# Side-chain edits at a nanobody interface with a Berkelbacteria nucleotidyltransferase domain

Target, a polymerase beta nucleotidyltransferase domain-containing protein from Candidatus Berkelbacteria: MNLSQIKKKVIPILKSRQIAKAAIFGSYADRSSNKQSDIDILIDFGKNKHKKSLLDLIGLEQELTDATQTKVDLITYGSIYPPLKETIAKQQKTIL

Starting binder, a nanobody: EVQLVESGGGLVQAGGSLRLSCVASGITYRSKNMAWYRQPPGNERDWVATILLRVTYYADSVKGRFTVSRDNAKNTLYLQMNSLEPEDTATYYCWDGELKIWGQGTLVTVSS

Modelled complex:
């Protein structure tokens, strides 16, 4: 599954969950992915972040995994060590 | 309640190696954003390395010498430290970015 196919399946689900910001990260962002590669996604709940729990994150992860038939791993932007944010911005592929 | 427990610290000669472990206890939750920090004696806690999903990042002072990795089946984060220098002497802490918790620390002393 290529990046375009991933975006087509992933973006509608992220929008339905009111995700403010998202990007593809890791092997799918740098085009080193293979058939066994997990899909790594950075997300930001935006204004809703304090209303969201770990269960919401796990549930979204499962829904995306089902839709793509590929394991999806989510993390939030808010947990990133601040000096790394610029480096990560250069490495990611924004999708939302 | 999740706790992070570091181990593997000790006394080592300059040029030597150590492998630190950080075990997450209490749940099967797999953290995706973990880091190592260190606090040299009398100084502030400094960032050492981060593993973000499967991508690793290192402080310039440790690049090429330290390697962060993890074993998700064992809920364990590792820091392999090679070519140790006296300036690496510090208490090393494990940090989980999703849970925002610290471990208790493990002391590493590098003698000249």
């Amino acid at each position: 599954m290529n990046l375009s196919q991933i975006k087509k399946k992933v973006i509608p689900i992220l929008k339905s969950r009111q995700i403010a910001k998202a990007a593809i990260f890791g092997s799918y962002a740098d085009r080193s992915s293979n058939k066994q590669s997990d899909i790594d996604i950075l997300i930001d709940f935006g204004k809703n972040k304090h209303k969201k729990s770990l269960l919401d994150l796990i549930g979204l992860e499962q829904e995306l995994t089902d839709a793509t038939q590929t394991k999806v791993d989510l993390i939030t932007y808010g947990s990133i060590y601040p000096p790394l944010k610029e480096t990560i911005a250069k490495q990611q592929k924004t999708i939302l | 309640e999740v706790q992070l427990v570091e181990s593997g610290g000790g006394l080592v000669q300059a040029g030597g190696s150590l492998r630190l472990s950080c075990v997450a206890s209490g749940i099967t939750y797999r953290s995706k954003n973990m880091a190592w920090y260190r606090q040299p004696p009398g100084n502030e806690r400094d960032w050492v390395a981060t593993i973000l999903l499967r991508v690793t990042y290192y402080a310039d002072s440790v690049k090429g010498r330290f390697t962060v990795s993890r074993d998700n089946a064992k809920n364990t984060l590792y820091l392999q430290m090679n070519s140790l220098e006296p300036e690496d002497t510090a208490t090393y802490y494990c940090w989980d970015g999703e849970l925002k918790i610290w471990g208790q620390g493990t002391l590493v002393t590098v003698s000249s």

The site combined a hydrophobic surface (target Phe25, Ile75, Leu84, Ile88) with an acidic patch (Asp38, Asp40, Asp73), helical Leu54 and Glu61, and polar Ser79. Nanobody numbering is sequential. All structures and binding outcomes were computed, not measured. Each mutant was built on and compared with the best design so far, called the reference.

## 1. Val55 to Trp

Binder Val55, in CDR2, rested on target Phe25. With Trp, the predicted association seemed to hold, and the reference stayed. The indole also reached target Gly26, but small losses elsewhere may have offset this.

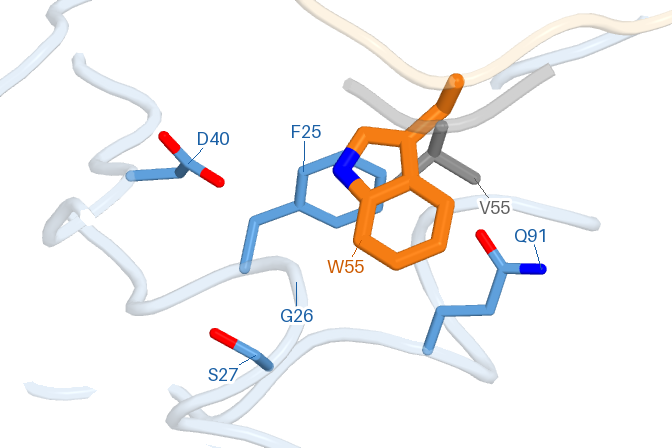
Val55 to Trp near target Phe25 and Gly26, with the old side chain gray, the new one orange and target residues blue. In every panel, a dashed line is a polar contact in that particular model; the discussion ignores those that don't recur across predictions.

## 2. Gly97 to Thr and Glu98 to His

In CDR3, Gly97 grazed target Ser79 and Glu98 hydrogen-bonded to it. The pair lowered predicted potency and was dropped. Thr97 met target Ser79, while His98 traded the hydrogen bond for contact with target Ile75. Neither edit was isolated.

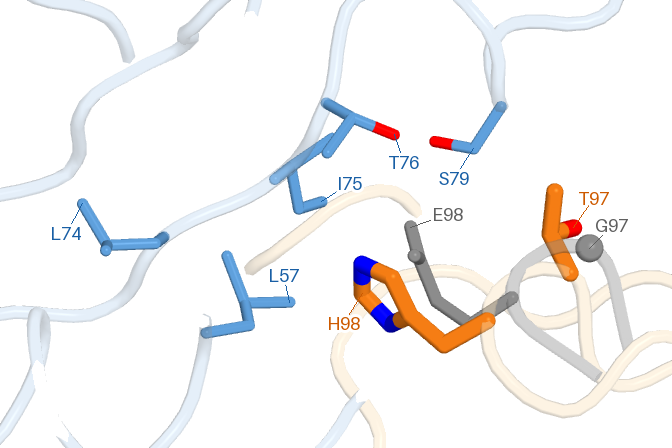
Gly97 to Thr and Glu98 to His near target Ile75 and Ser79.

## 3. Arg54 to Ile

Arg54, in CDR2, formed salt bridges with target Asp38, Asp40 and Asp73. The Ile mutant looked like a step backward in the model and was discarded. Ile made no lasting contact, and a hydrophobic group probably suited these carboxylates poorly.

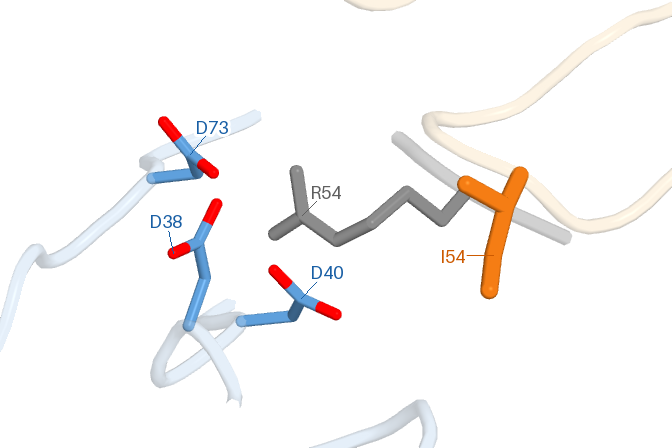
Arg54 to Ile beside target Asp38, Asp40 and Asp73.

## 4. Glu98 to Lys

This edit reversed the charge of a residue hydrogen-bonded to target Ser79. Modelled association seemed to hold, so Glu stayed. Lys98 touched target Leu57 and paired with Glu61, while binder Lys32 switched from that glutamate to target Asp38 and Asp40. The rearrangement apparently brought no net gain.

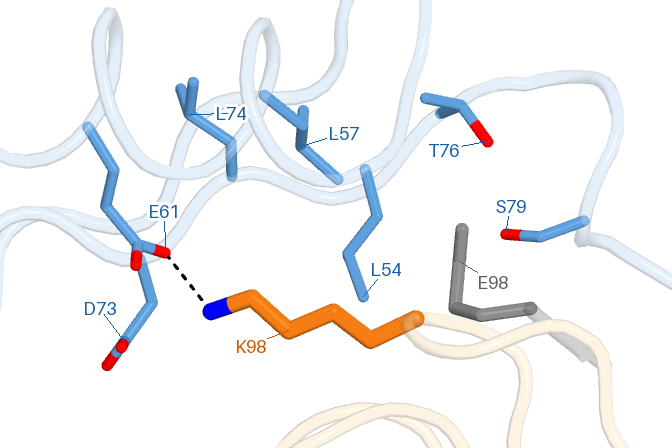
Glu98 to Lys near target Leu57, Glu61 and Ser79.

## 5. Leu52 to Gln and Gly97 to Leu

Leu52, in CDR2, lay against target Phe25, Ile75, Ile80 and Ile88, while Gly97 skimmed Ser79. The pair was predicted to reduce potency and was not kept. The binder shifted, with Gln52 bonding to the backbone of target Ser79 and Tyr81, and Leu97 meeting Tyr81. Binder Asn33 lost its hydrogen bonds to Ser79. Either added polarity at 52 or bulk at 97 could have been responsible.

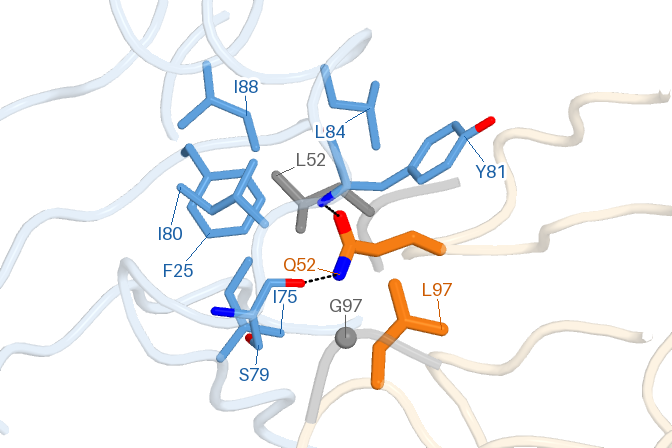
Leu52 to Gln and Gly97 to Leu near target Phe25, Ile75, Ser79 and Tyr81.

## 6. Gly97 to Ala

Gly97 made only marginal contact with target Ser79. The Ala mutant looked like a predicted improvement and became the reference. Its methyl group settled against Ser79, probably filling a small gap and perhaps stiffening the loop.

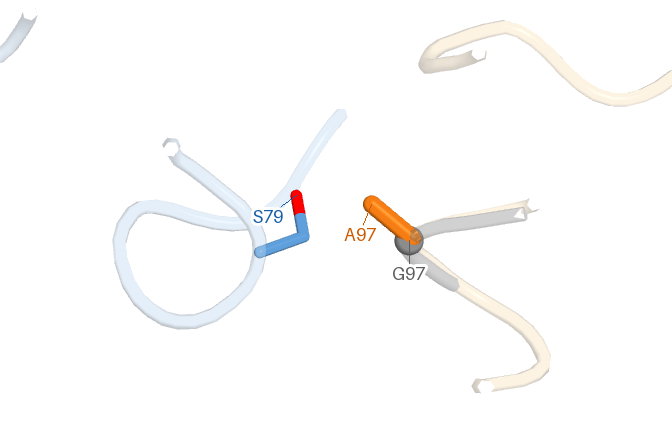
Gly97 to Ala beside target Ser79.

## 7. Ala97 to Leu

Ala97 sat against target Ser79. With Leu, predicted association deteriorated sharply, and Ala stayed. No reliable complex emerged, suggesting that the gap could not hold a large side chain.

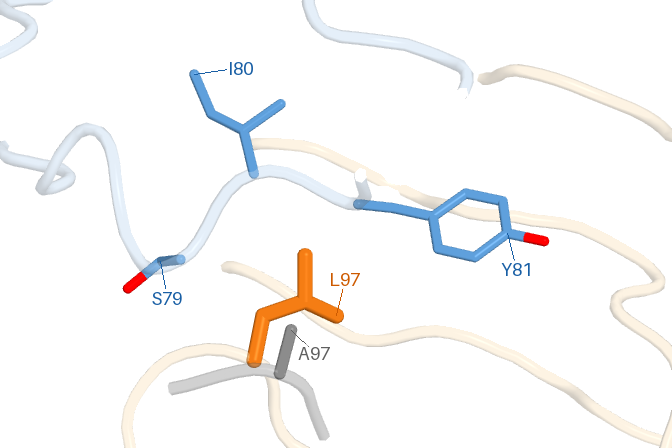
Ala97 to Leu near target Ser79, Ile80 and Tyr81.

## 8. Leu53 to Ser and Tyr57 to Val

In CDR2, Leu53 touched target Asp40, Asp73 and Ile75, while Tyr57 lay along Leu84, Thr87 and Ile88 and hydrogen-bonded to Gln91. Predicted potency was about equal, and the reference stood. In a shifted pose, Ser53 touched target Phe25 and hydrogen-bonded to Asp40, while Val57 retained only Leu84. A new salt bridge from binder Lys32 to target Asp38 may have helped compensate.

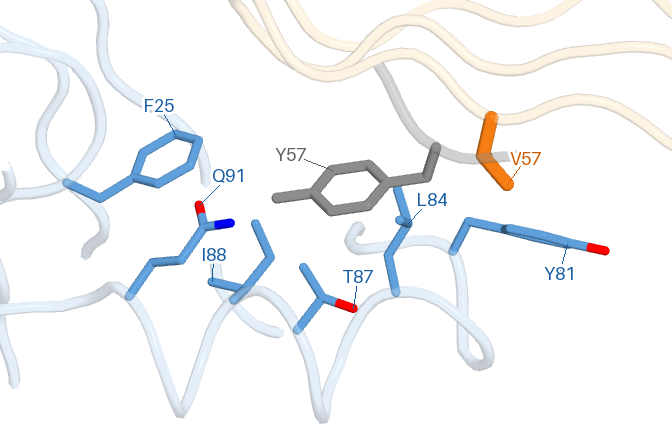
Tyr57 to Val near target Leu84, Thr87, Ile88 and Gln91.

## 9. Arg54 to Leu

Arg54 still paired with target Asp38, Asp40 and Asp73. The Leu mutant looked like a setback in the prediction and was dropped. Like Ile, it found no steady partner, again suggesting that hydrophobic bulk was unsuitable beside the acidic patch.

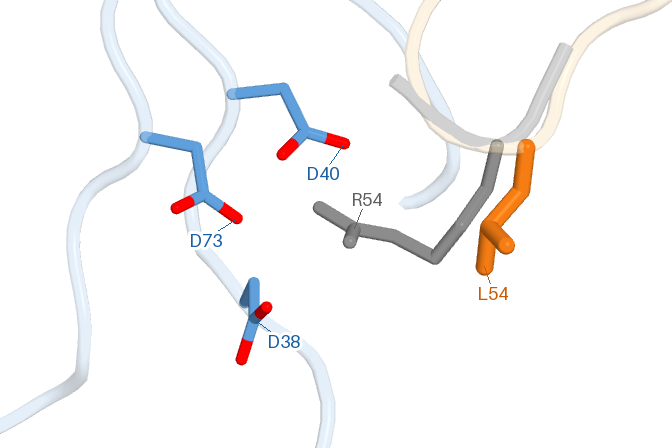
Arg54 to Leu beside target Asp38, Asp40 and Asp73.

## 10. Ala97 to Glu

The methyl of Ala97 contacted target Ser79. With Glu, computed association seemed to deteriorate, so Ala remained. Glu97 still touched Ser79, but binder Glu98 lost its hydrogen bond there, possibly through crowding or repulsion between the adjacent carboxylates.

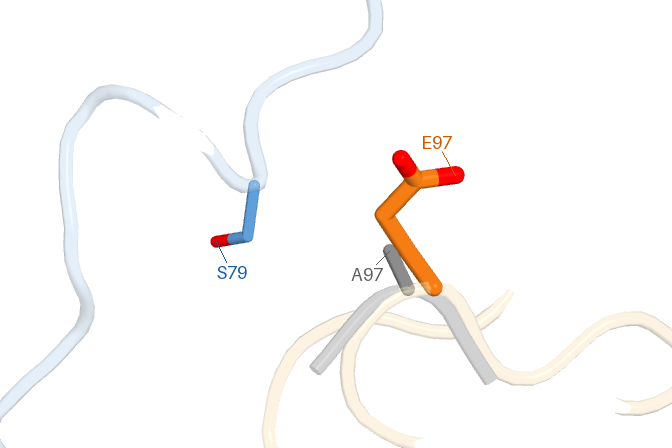
Ala97 to Glu beside target Ser79.

## 11. Tyr29 to Leu

Tyr29, in CDR1, leaned on target Leu54 and Ile58. Leu made the binder far less potent by prediction and was discarded. The model found no dependable binding position, so hydrophobicity alone apparently could not replace the ring's reach or shape.

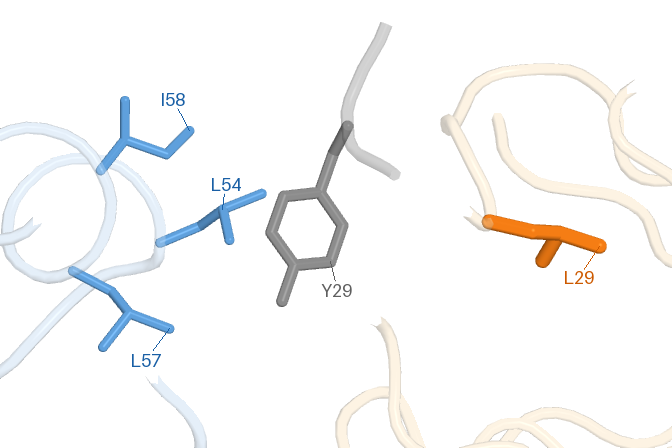
Tyr29 to Leu, overlaid on the reference pose, near target Leu54, Leu57 and Ile58.

## 12. Thr50 to Val and Tyr57 to Phe

Both CDR2 residues touched target Leu84, and Tyr57 also contacted Thr87 and Ile88 and hydrogen-bonded to Gln91. The mutant looked like a large predicted step backward and was dropped. No convincing pose remained. Each edit removed a hydroxyl, but mutant 8 had tolerated losing the Gln91 bond, so the cause was unresolved.

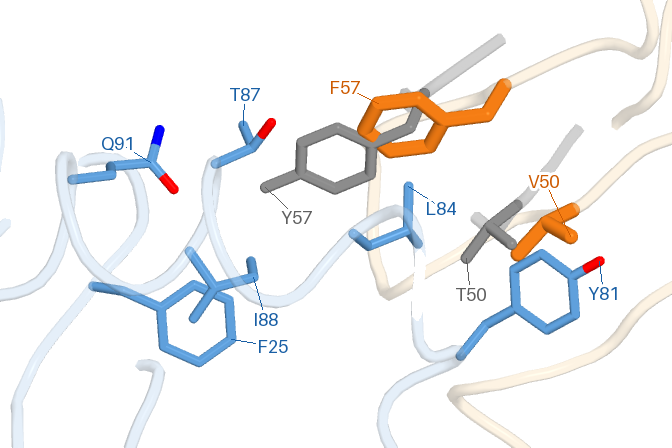
Thr50 to Val and Tyr57 to Phe near target Leu84, Ile88 and Gln91.

## 13. Tyr29 to Leu and Arg30 to Tyr

In CDR1, Tyr29 contacted target Leu54 and Ile58, while Arg30 paired with Asp73 near the like-charged Lys71. Predicted association deteriorated greatly, and neither edit was kept. The pose was again unreliable. Leu29 alone had done the same, so Tyr30 offered no evident rescue.

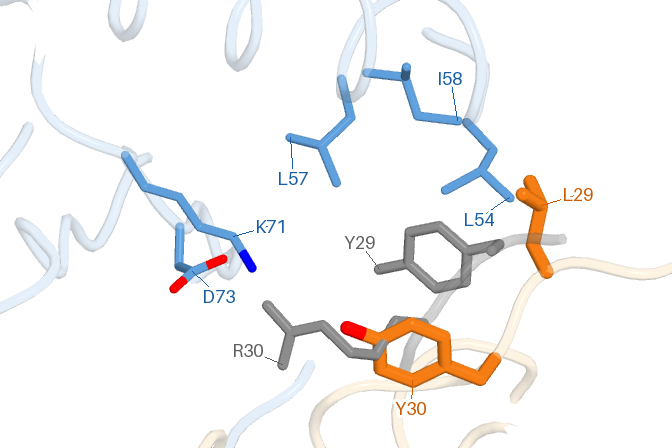
Tyr29 to Leu and Arg30 to Tyr near target Leu54, Ile58, Lys71 and Asp73.

## 14. Arg54 to Gly

This edit removed the side chain bridging target Asp38, Asp40 and Asp73. Gly raised predicted potency and was carried forward. It made no steady contact itself, but binder Leu53 gained target Phe25, Glu98 gained Ile75, and Leu99 gained Leu54. Since Ile and Leu had fared worse, glycine's small size or backbone freedom probably let the loop settle, outweighing the lost salt bridges.

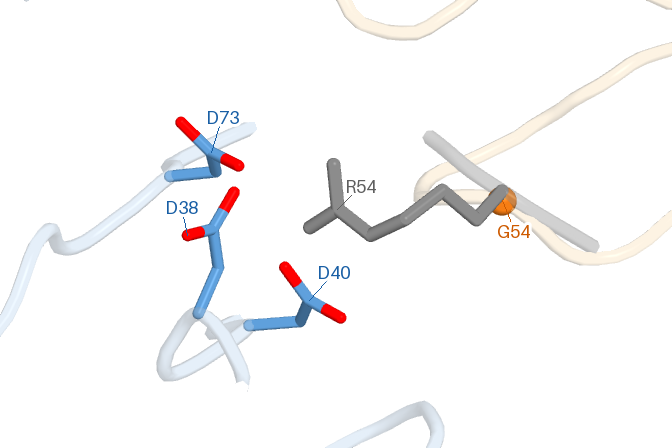
Arg54 to Gly beside target Asp38, Asp40 and Asp73.

## 15. Asn33 to Asp

Asn33, in CDR1, touched target Ile75 and hydrogen-bonded to Ser79, including its backbone. The Asp mutant looked like a major predicted setback and was discarded. No trustworthy pose was found. Asp lacks the amide's hydrogen-bond donor and would probably bury a charge here.

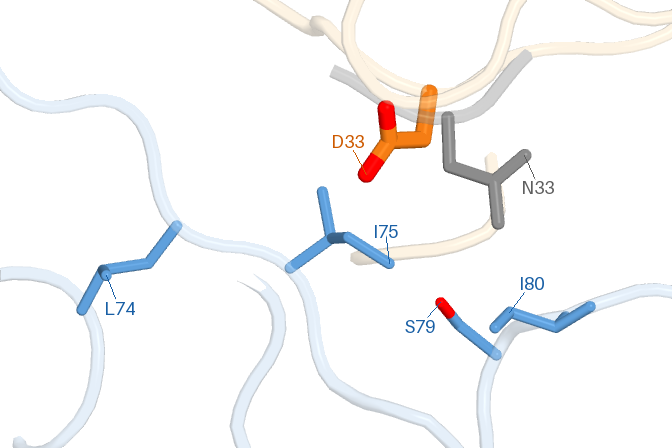
Asn33 to Asp, overlaid on the reference pose, near target Ile75 and Ser79.

## 16. Thr28 to Ser and Leu53 to Phe

Thr28, in CDR1, had no steady partner, while Leu53 contacted target Phe25, Asp40, Leu42, Asp73 and Ile75. With both edits, predicted association seemed to improve, and the mutant became the reference. Phe53 kept those neighbours and added target Ile41 and Leu74, whereas Ser28 formed no lasting contact. Broader coverage of the strands was a plausible cause, although neither edit was tested alone.

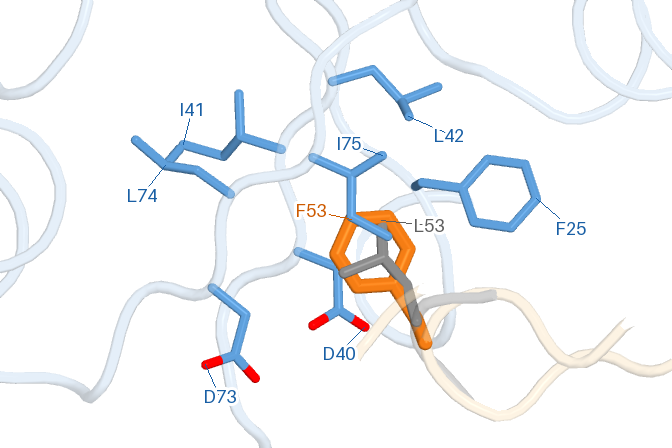
Leu53 to Phe near target Phe25, Ile41, Leu42, Leu74 and Ile75.

## 17. Leu52 to Ile

Leu52 sat against target Phe25, Ile75 and Ile88. Ile left predicted potency about equal, so Leu was retained. It only brushed the same residues, suggesting some tolerance for looser packing by an aliphatic side chain.

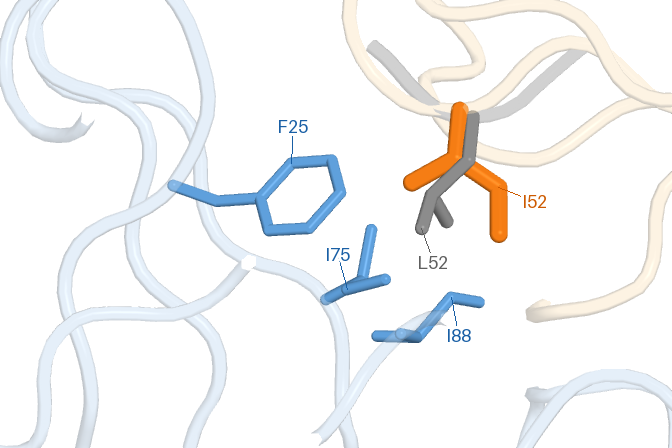
Leu52 to Ile near target Phe25, Ile75 and Ile88.

## Best design and target preferences

The best design was mutant 16: EVQLVESGGGLVQAGGSLRLSCVASGISYRSKNMAWYRQPPGNERDWVATILFGVTYYADSVKGRFTVSRDNAKNTLYLQMNSLEPEDTATYYCWDAELKIWGQGTLVTVSS

It carried Thr28 to Ser, Leu53 to Phe, Arg54 to Gly and Gly97 to Ala. Its interface was confidently modelled, and its predicted binding was far better than that of the starting binder.

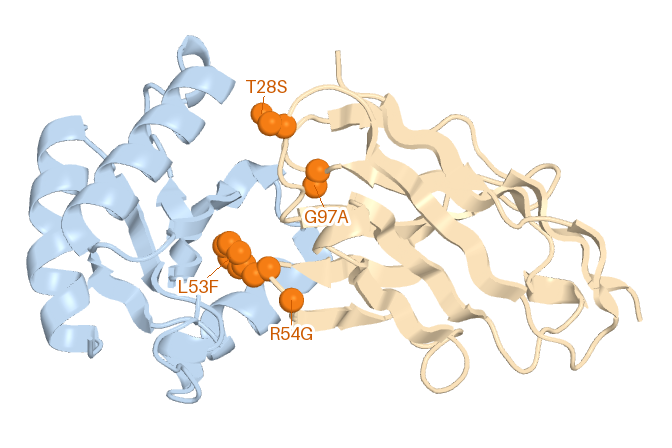
The whole final complex, with the target pale blue, the binder pale orange and side chains differing from the start as orange spheres.

The predictions favored a hydrophobic CDR2, with an aliphatic residue at 52 against target Phe25, Ile75 and Ile88, and Phe53 (tested with Ser28) across the strands. Glycine was preferred at 54, even over a salt-bridging arginine. Binder Trp47, Thr50 and Tyr57 covered target Leu84, and Tyr29 and Leu99 met target Leu54. Around target Ser79, the models favored a neutral amide at binder position 33 and only a methyl at 97, with Glu98 hydrogen-bonding to target Thr76 and Ser79.

They disfavored Ile or Leu at binder position 54, Leu or Glu at 97, Asp at 33, Leu at 29, and the combined removal of the hydroxyls at 50 and 57.